Student: The target is a cyanobacterial RNA-binding S4 domain-containing protein, with this sequence: MTPQDNSEKILPKTVPDTSQDSSIKLDQFLKWAGAVQTGGEAKLLIQSGEVKVNGKMETRRGRKLLEGDRISVMGERFIVKLAELKSET

The starting binder is a nanobody: QVQLVESGGGLVQAGGSLRLSCAASRSDVRFDLMGWYRQAPGKQRELVADIYRSGNTFYADSVKGRFTIARDNAKNTAYLQMNSLKPEDTAVYYCNAVPAARFARSLWGQGTQVTVSS

Predicted structure:
Amino acid sequence: MTPQDNSEKILPKTVPDTSQDSSIKLDQFLKWAGAVQTGGEAKLLIQSGEVKVNGKMETRRGRKLLEGDRISVMGERFIVKLAELKSET
Amino acid sequence: QVQLVESGGGLVQAGGSLRLSCAASRSDVRFDLMGWYRQAPGKQRELVADIYRSGNTFYADSVKGRFTIARDNAKNTAYLQMNSLKPEDTAVYYCNAVPAARFARSLWGQGTQVTVSS
């Protein structure tokens, strides 16, 4: 038995769906940057208060990020660069 | 490997000034962001100031108007000028830098103690 037919249809979780709109949601960014592997992991991490945006705790997984936003999580920091998101397939 | 070395900490009276430096050990590594955090005993580490490669800056509300961050991209060095120091500024100050290379881990310095006596 191979459950792979349902698993293959979940690929979009690793590709931001808003990269063309000059924003990305926080949970999508954490997946894209490799801080977490899944949206569920991103949700848990964000809602537990472990993520800061521009130095302030953020608990909303749907927080829209802008160019130059600073993300910190688990001792790591990232900068949102929307052009890099758009150039990645 | 690249290391961040902080200097300039020390003991100073309230109202005094200090200038912190954070020098990267290699000049050929570019950083998109350099910044300062601080941690007082029993408290969480907090962001103090950041400076982008472009020169744009951000400050925590508690230090606005008193602290100035600057960077020298040719020397791969960030500076934090701290004026009008208060006892509540007492902390270990840590430099953090985010490399331009994609997916590179951010770097932390070992910290420098700043003590502001009343």
């Amino acid at each position: 038995m191979t459950p792979q037919d349902n698993s293959e249809k979940i690929l979009p979780k690793t590709v931001p769906d808003t990269s063309q709109d000059s924003s990305i949601k926080l949970d999508q960014f954490l997946k894209w940057a490799g801080a977490v592997q899944t949206g569920g992991e991103a949700k848990l991490l964000i809602q537990s208060g472990e993520v800061k945006v521009n130095g302030k705790m953020e608990t909303r997984r749907g927080r829209k990020l802008l160019e130059g936003d600073r993300i910190s999580v688990m001792g790591e920091r990232f900068i949102v660069k929307l052009a890099e998101l758009k150039s990645e397939t | 490997q690249v290391q961040l070395v902080e200097s300039g900490g020390g003991l100073v009276q309230a109202g005094g000034s200090l200038r912190l430096s954070c020098a990267a050990s290699r000049s050929d590594v570019r950083f998109d962001l350099m910044g300062w955090y601080r941690q007082a005993p029993g408290k969480q580490r907090e962001l103090v100031a950041d400076i982008y490669r472009s020169g744009n800056t951000f400050y925590a509300d508690s230090v606005k108007g008193r602290f100035t961050i600057a960077r020298d991209n040719a020397k791969n060095t960030a500076y934090l000028q701290m004026n009008s120091l208060k006892p509540e500024d007492t902390a270990v100050y840590y430099c953090n830098a985010v490399p331009a290379a994609r997916f590179a881990r951010s770097l932390w310095g070992q910290g420098t103690q700043v003590t502001v006596s009343s």

How does it sit?

Tutor: Every structure and binding outcome here comes from computation, with nothing measured. Numbering is sequential along each chain rather than by an antibody scheme.

The nanobody lies against target strands carrying R70, E76, R77 and I79. Its D50 forms salt bridges with both arginines, L33 packs against them and I79, and Y37 and N96 hydrogen-bond to R77. Further salt bridges join binder D32 to target K81, R105 to E76, and R102 to E88. Each mutant is compared with the reference, the best design so far.

Student: Take L33D with F58L. In CDR1, L33 touches target R70, R77 and I79, while F58 in CDR2 rests on R70.

Tutor: The pair is predicted to weaken binding severely, and no reliable complex emerges. Aspartate may lack the nonpolar surface to cover I79 and the arginine stems, though either replacement could be responsible.

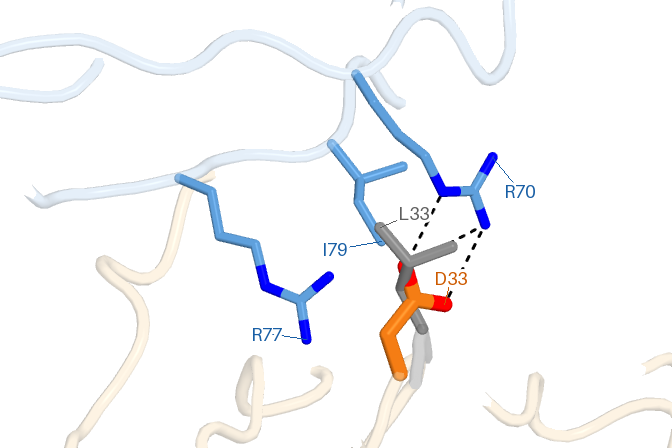
Binder L33D beside target R70, R77 and I79, with the old side chain gray, the new one orange and target residues blue. These views use one predicted model apiece and draw its polar contacts as dashes; the description keeps to bonds found in a majority of the models.

Student: What about D50Q and N96D? D50 in CDR2 pairs with both target arginines, and N96 in CDR3 hydrogen-bonds to R77.

Tutor: The predicted effect is strongly negative, leaving the placement uncertain. Glutamine removes a charge that serves two arginines, and an acid at 96 apparently cannot compensate.

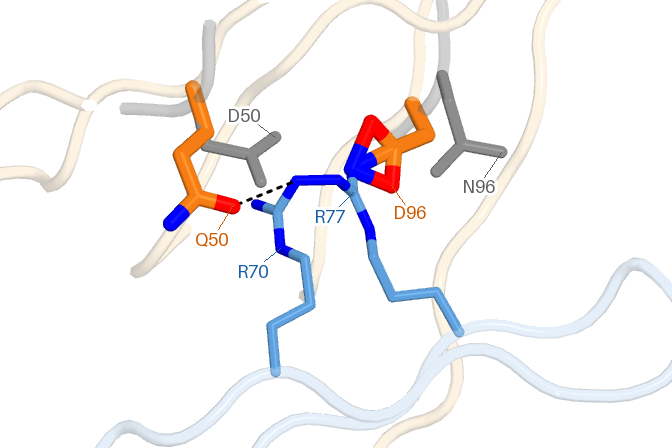
D50Q and N96D with target R70 and R77.

Student: And F58V with R105H? F58 lies on target R70, and R105 in CDR3 has the salt bridge to E76.

Tutor: The modelled interface improves, so this becomes the reference. V58 still packs against R70, and H105 packs and hydrogen-bonds with E76. Shorter side chains may fit more comfortably, but the credit cannot be divided.

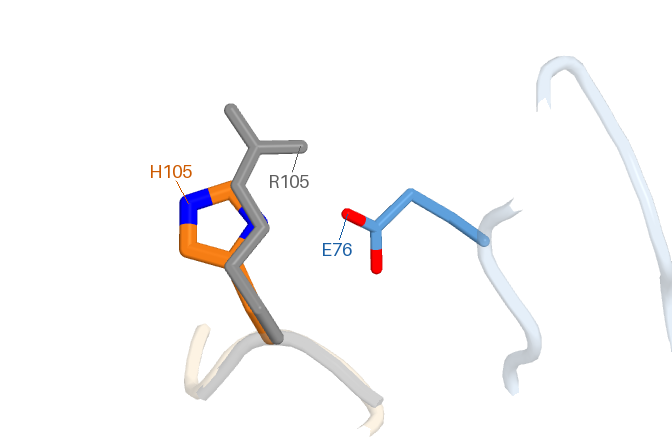
R105H next to target E76.

Student: Now Y52L with N96D. In CDR2, Y52 hydrogen-bonds to the target's G68 backbone and touches G68, R70 and I79. N96 still contacts R77.

Tutor: Together they are predicted to strengthen binding, and both carry forward. L52 gives up G68 but keeps R70 and I79, while D96 makes a salt bridge with R77. Binder L47 gains contact with target G55, and N56 a hydrogen bond with R70, although A100 loses its bond to K81. A second acid at R77 plausibly helps, which casts suspicion on D50Q in the earlier pair.

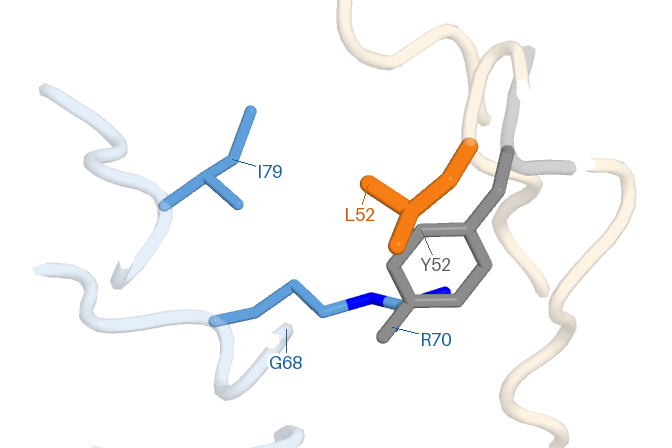
Y52L among target G68, R70 and I79.

Student: How do D32E and L33Y fare? D32 in CDR1 pairs with target K81, and L33 covers R70, R77 and I79.

Tutor: They are predicted to diminish binding. Both new residues keep those partners, but binder D50 loses its salt bridge to R77 and V98 loses I79. The tyrosine ring may crowd its neighbours out of position.

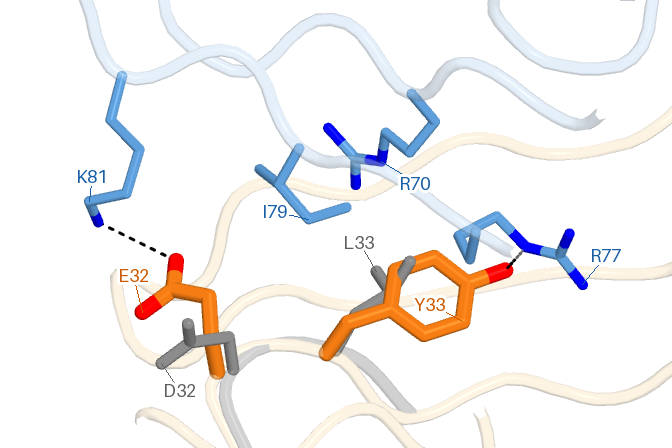
L33Y and D32E with target R70, R77, I79 and K81.

Student: Consider D96E and R102Y, both in CDR3. D96 pairs with target R77, while R102 packs on W32 and pairs with E88, both in helices.

Tutor: The modelled interface deteriorates sharply. E96 keeps its salt bridge, but Y102 merely rests against E88. Binder S106 loses backbone-mediated hydrogen bonds with E76 and R77, and binder K64 approaches the like-charged target K56. The lost charge pair, the longer acid or both may unsettle the loop.

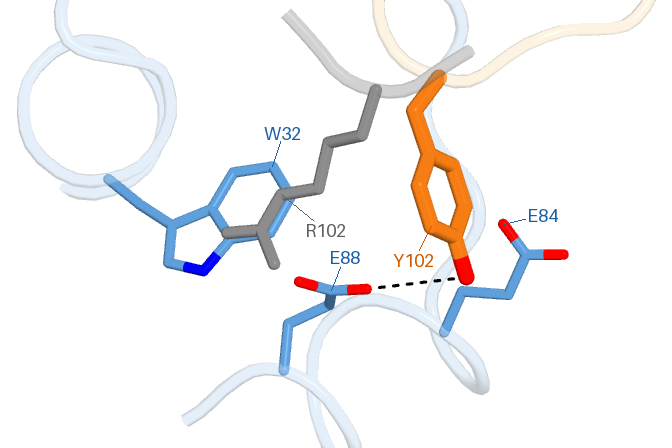
R102Y near target W32, E84 and E88.

Student: What does V58N do alone? The valine touches target N54 and R70.

Tutor: It is predicted to be harmless but no help, so valine stays. N58 trades the packing for a hydrogen bond to the N54 backbone, perhaps an even exchange.

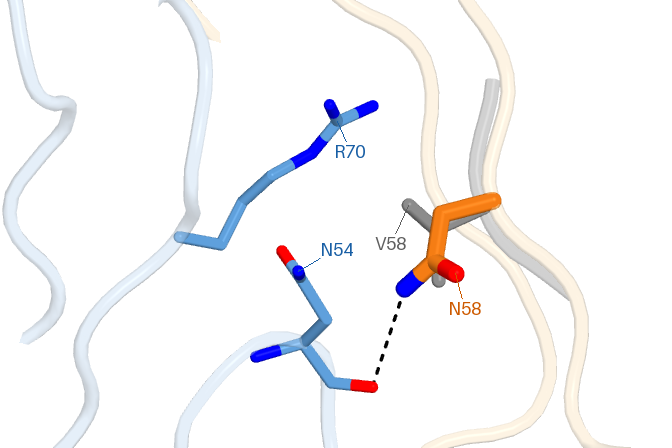
V58N beside target N54 and R70.

Student: Suppose D32V comes with L52Y. D32 holds target K81, and L52 lies against R70 and I79.

Tutor: That is predicted to be very harmful, and the nanobody finds no convincing position. Valine cannot form the salt bridge, and the restored tyrosine may fit less well than leucine. Their separate effects are unknown.

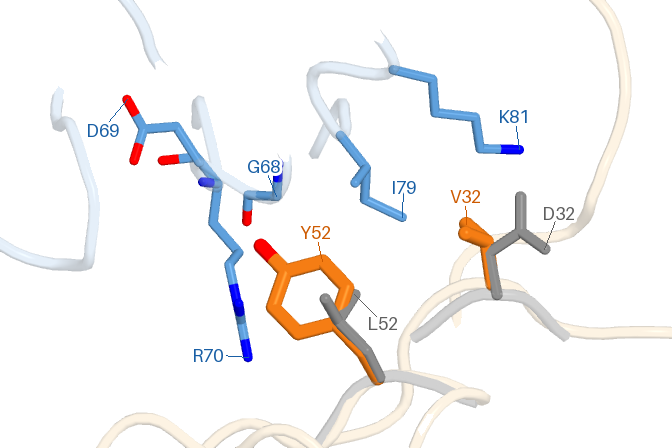
L52Y and D32V laid onto the earlier design's pose, with target G68, R70, I79 and K81.

Student: And L33F by itself, where leucine meets target R70, R77 and I79?

Tutor: It is predicted to weaken binding greatly, with no dependable docking arrangement. Phenylalanine is also hydrophobic, so shape probably matters. Both rings tried here accompany losses, though the contacts do not explain why the tyrosine mutant suffers less.

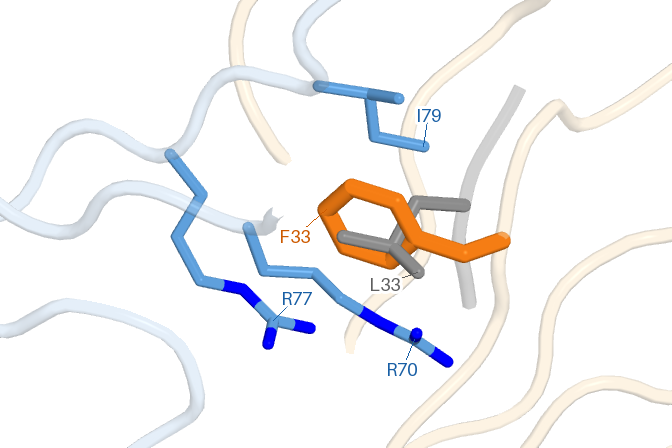
L33F against target R70, R77 and I79.

Student: What of L52F with F103E? L52 touches target R70 and I79, while F103 in CDR3 has no stable partner.

Tutor: The predicted effect is heavily negative. F52 keeps R70 but loses I79, and the binder's L47 and N56 lose their contacts with G55 and R70. A ring at 52 may shift CDR2. E103 has no stable partner either, but could affect its own loop.

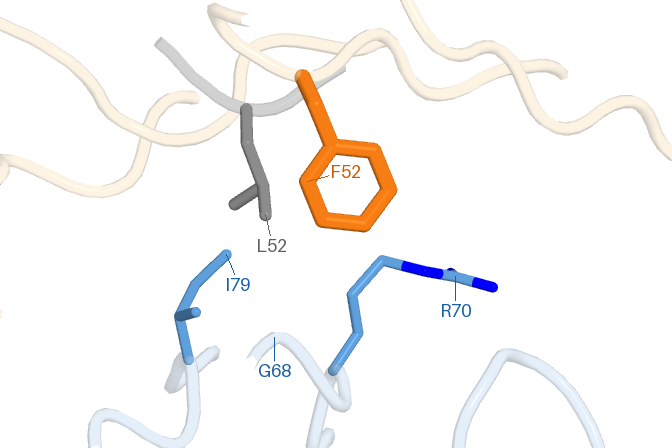
L52F with target G68, R70 and I79.

Student: Then D50Y and D96Q? D50 pairs with target R70 and R77, and D96 with R77.

Tutor: These are predicted to diminish binding drastically, and no trustworthy complex forms in the model. The likely cause is the removal of both acids facing the arginines, perhaps compounded by tyrosine's bulk.

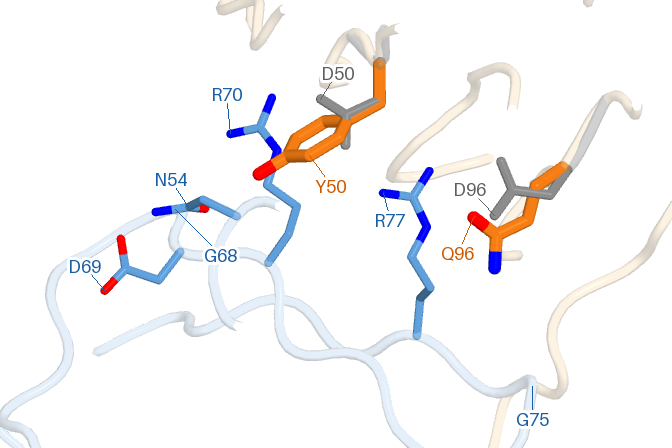
D50Y and D96Q laid onto the earlier design's pose, around target R70 and R77.

Student: How about S106T? This CDR3 serine hydrogen-bonds through its backbone to target E76, and also bonds to the R77 backbone.

Tutor: It is predicted to boost binding and joins the reference. T106 keeps those bonds and adds packing and further hydrogen bonding with E76, while binder W108 settles against G75. Threonine retains the hydroxyl, and its extra methyl probably gives a snugger fit.

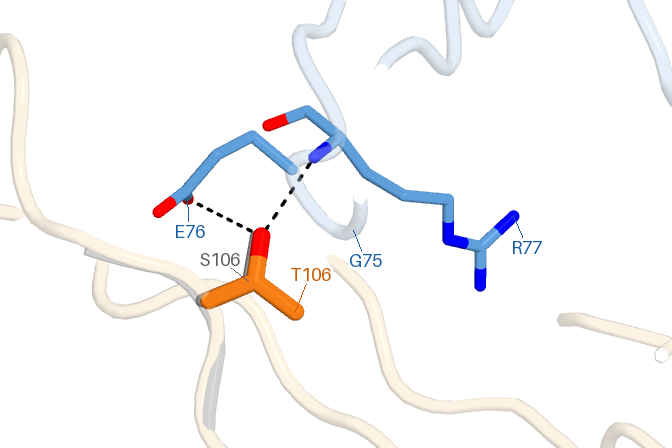
S106T with target G75, E76 and R77, the old binder laid onto the new pose.

Student: What if V58F is combined with T106S? V58 touches target N54 and R70, and T106 grips E76 and the R77 backbone.

Tutor: The modelled interface deteriorates markedly. S106 keeps the same partners, but F58 loses R70, binder D61 loses a salt bridge to target K56, and V98 loses I79. Serine alone is a more moderate step back, so the ring at 58 probably adds to the damage.

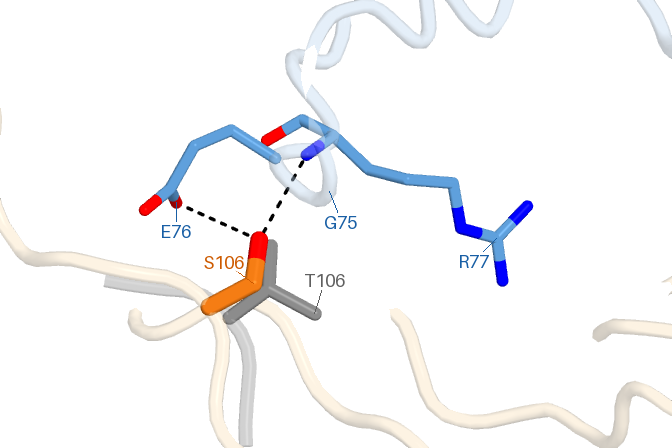
T106S beside target G75, E76 and R77.

Student: And T106N, at that same contact with target E76 and R77?

Tutor: It is predicted to be harmful. N106 packs on both and bonds to the R77 backbone, but no longer hydrogen-bonds to E76. Binder H105 also loses its bond to E76, and R102 its contact with target W32. An amide seems a poor substitute for a compact hydroxyl here.

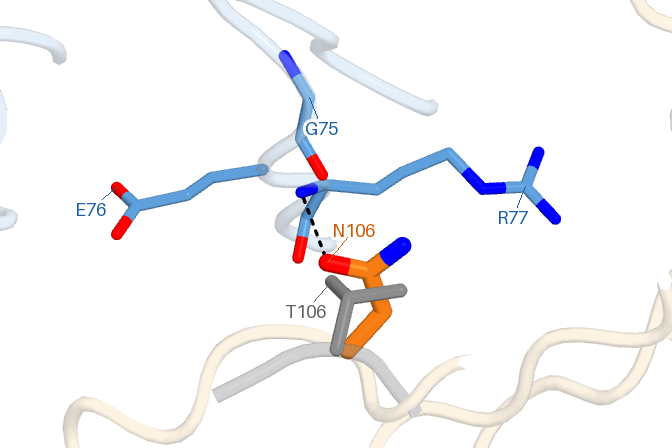
T106N with target G75, E76 and R77.

Student: What about R30S? This CDR1 arginine makes no lasting contact with the target.

Tutor: The predicted effect is neutral, and the reference stands. Serine makes no lasting contact either, so this position probably contributes little.

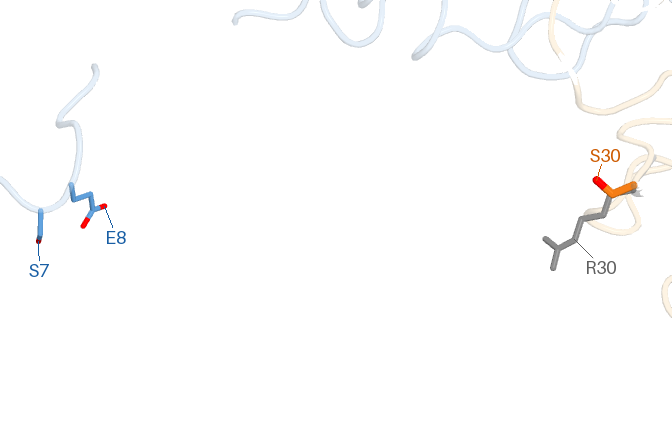
R30S with target S7 and E8.

Student: Take D32E with I51K. D32 pairs with target K81, and I51 in CDR2 only grazes R70.

Tutor: Predicted binding is essentially unchanged, so neither is kept. E32 preserves the salt bridge and packs on I79 and K81, while K51 stays marginal. Either acid seems acceptable at 32, which points to L33Y as the trouble in the earlier D32E mutant.

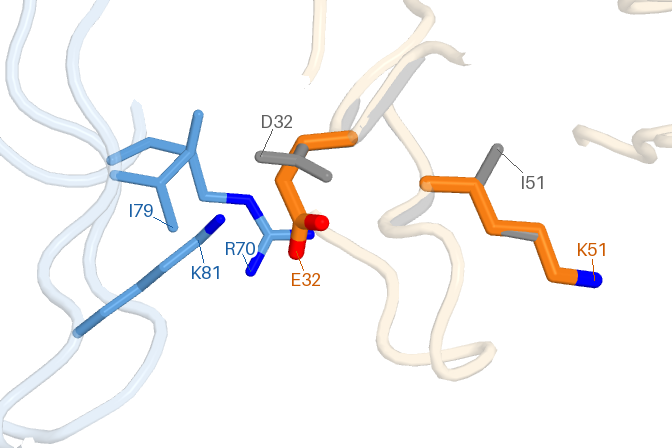
D32E and I51K near target R70, I79 and K81.

Student: How do G35E and R102M fare? G35 in CDR1 just brushes target R77, and R102 contacts W32 and E88.

Tutor: They are predicted to be severely harmful, with no well-defined binding position. Methionine cannot pair with E88, and glutamate may not fit where glycine sat, however attractive R77's charge. Either could account for it.

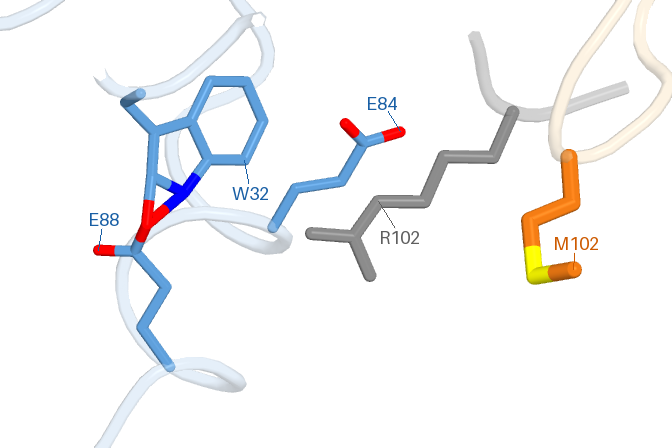
R102M near target W32, E84 and E88.

Student: And V58I with D96Y? V58 lies on target N54 and R70, and D96 pairs with R77.

Tutor: The pair is predicted to weaken binding substantially. I58 keeps valine's contacts, while Y96 swaps the salt bridge for a hydrogen bond and packing. Binder L33 and D50 stop packing on R77, so the bulky, uncharged tyrosine is the likelier cause.

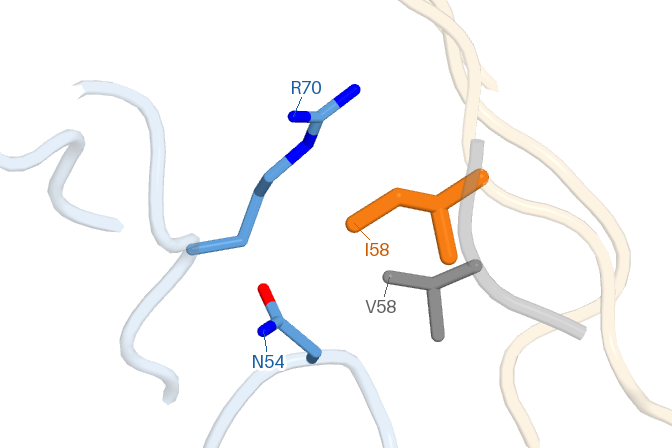
V58I against target N54 and R70.

Student: What does V98I do? This CDR3 valine packs against target R77 and I79.

Tutor: The predicted effect is negative. I98 keeps both partners, but binder T106 and W108 lose their packing on E76 and G75. One extra carbon may be enough to nudge the end of CDR3 away.

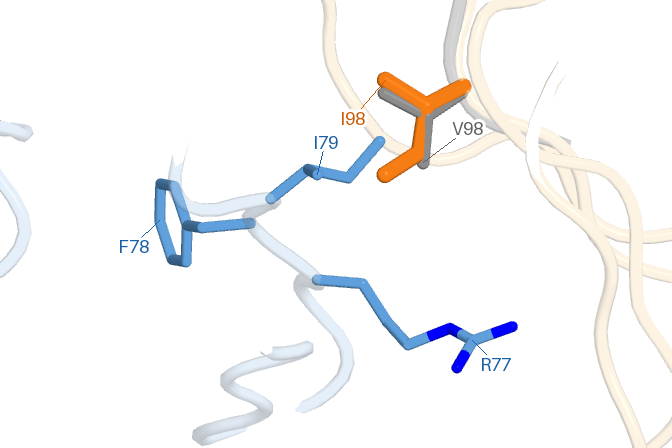
V98I with target R77, F78 and I79, the old binder laid onto the new pose.

Student: Which design comes out best overall?

Tutor: The one carrying Y52L, F58V, N96D, R105H and S106T. It has a confidently modelled interface and is predicted to bind far better than the start. Its sequence is: QVQLVESGGGLVQAGGSLRLSCAASRSDVRFDLMGWYRQAPGKQRELVADILRSGNTVYADSVKGRFTIARDNAKNTAYLQMNSLKPEDTAVYYCDAVPAARFAHTLWGQGTQVTVSS

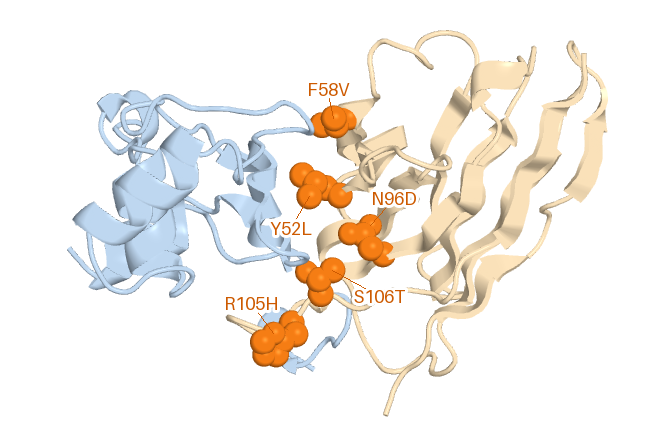
The final complex, with the target pale blue, the binder pale orange and side chains that differ from the start as orange spheres.

Student: So what does this target want from a binder?

Tutor: The predictions favor aspartates at binder positions 50 and 96, facing the target's R70 and R77. Around those arginines and I79 they favor modest aliphatic side chains: leucine at 33 and 52, and valine at 98. Position 58 suits valine or asparagine.

At the edges, they favor an acid at 32 for target K81 and arginine at 102 for W32 and E88. Along the target's G75 to R77 stretch, threonine does best of the residues tried at 106, flanked by H105 and W108.

They argue against rings at 33, 52 and 58, extra bulk at 98, and losing the central acids or the outer salt bridges. Much of this rests on paired replacements, so the firmest single-position lessons are those at 33, 98 and 106, where small differences in shape seem to matter.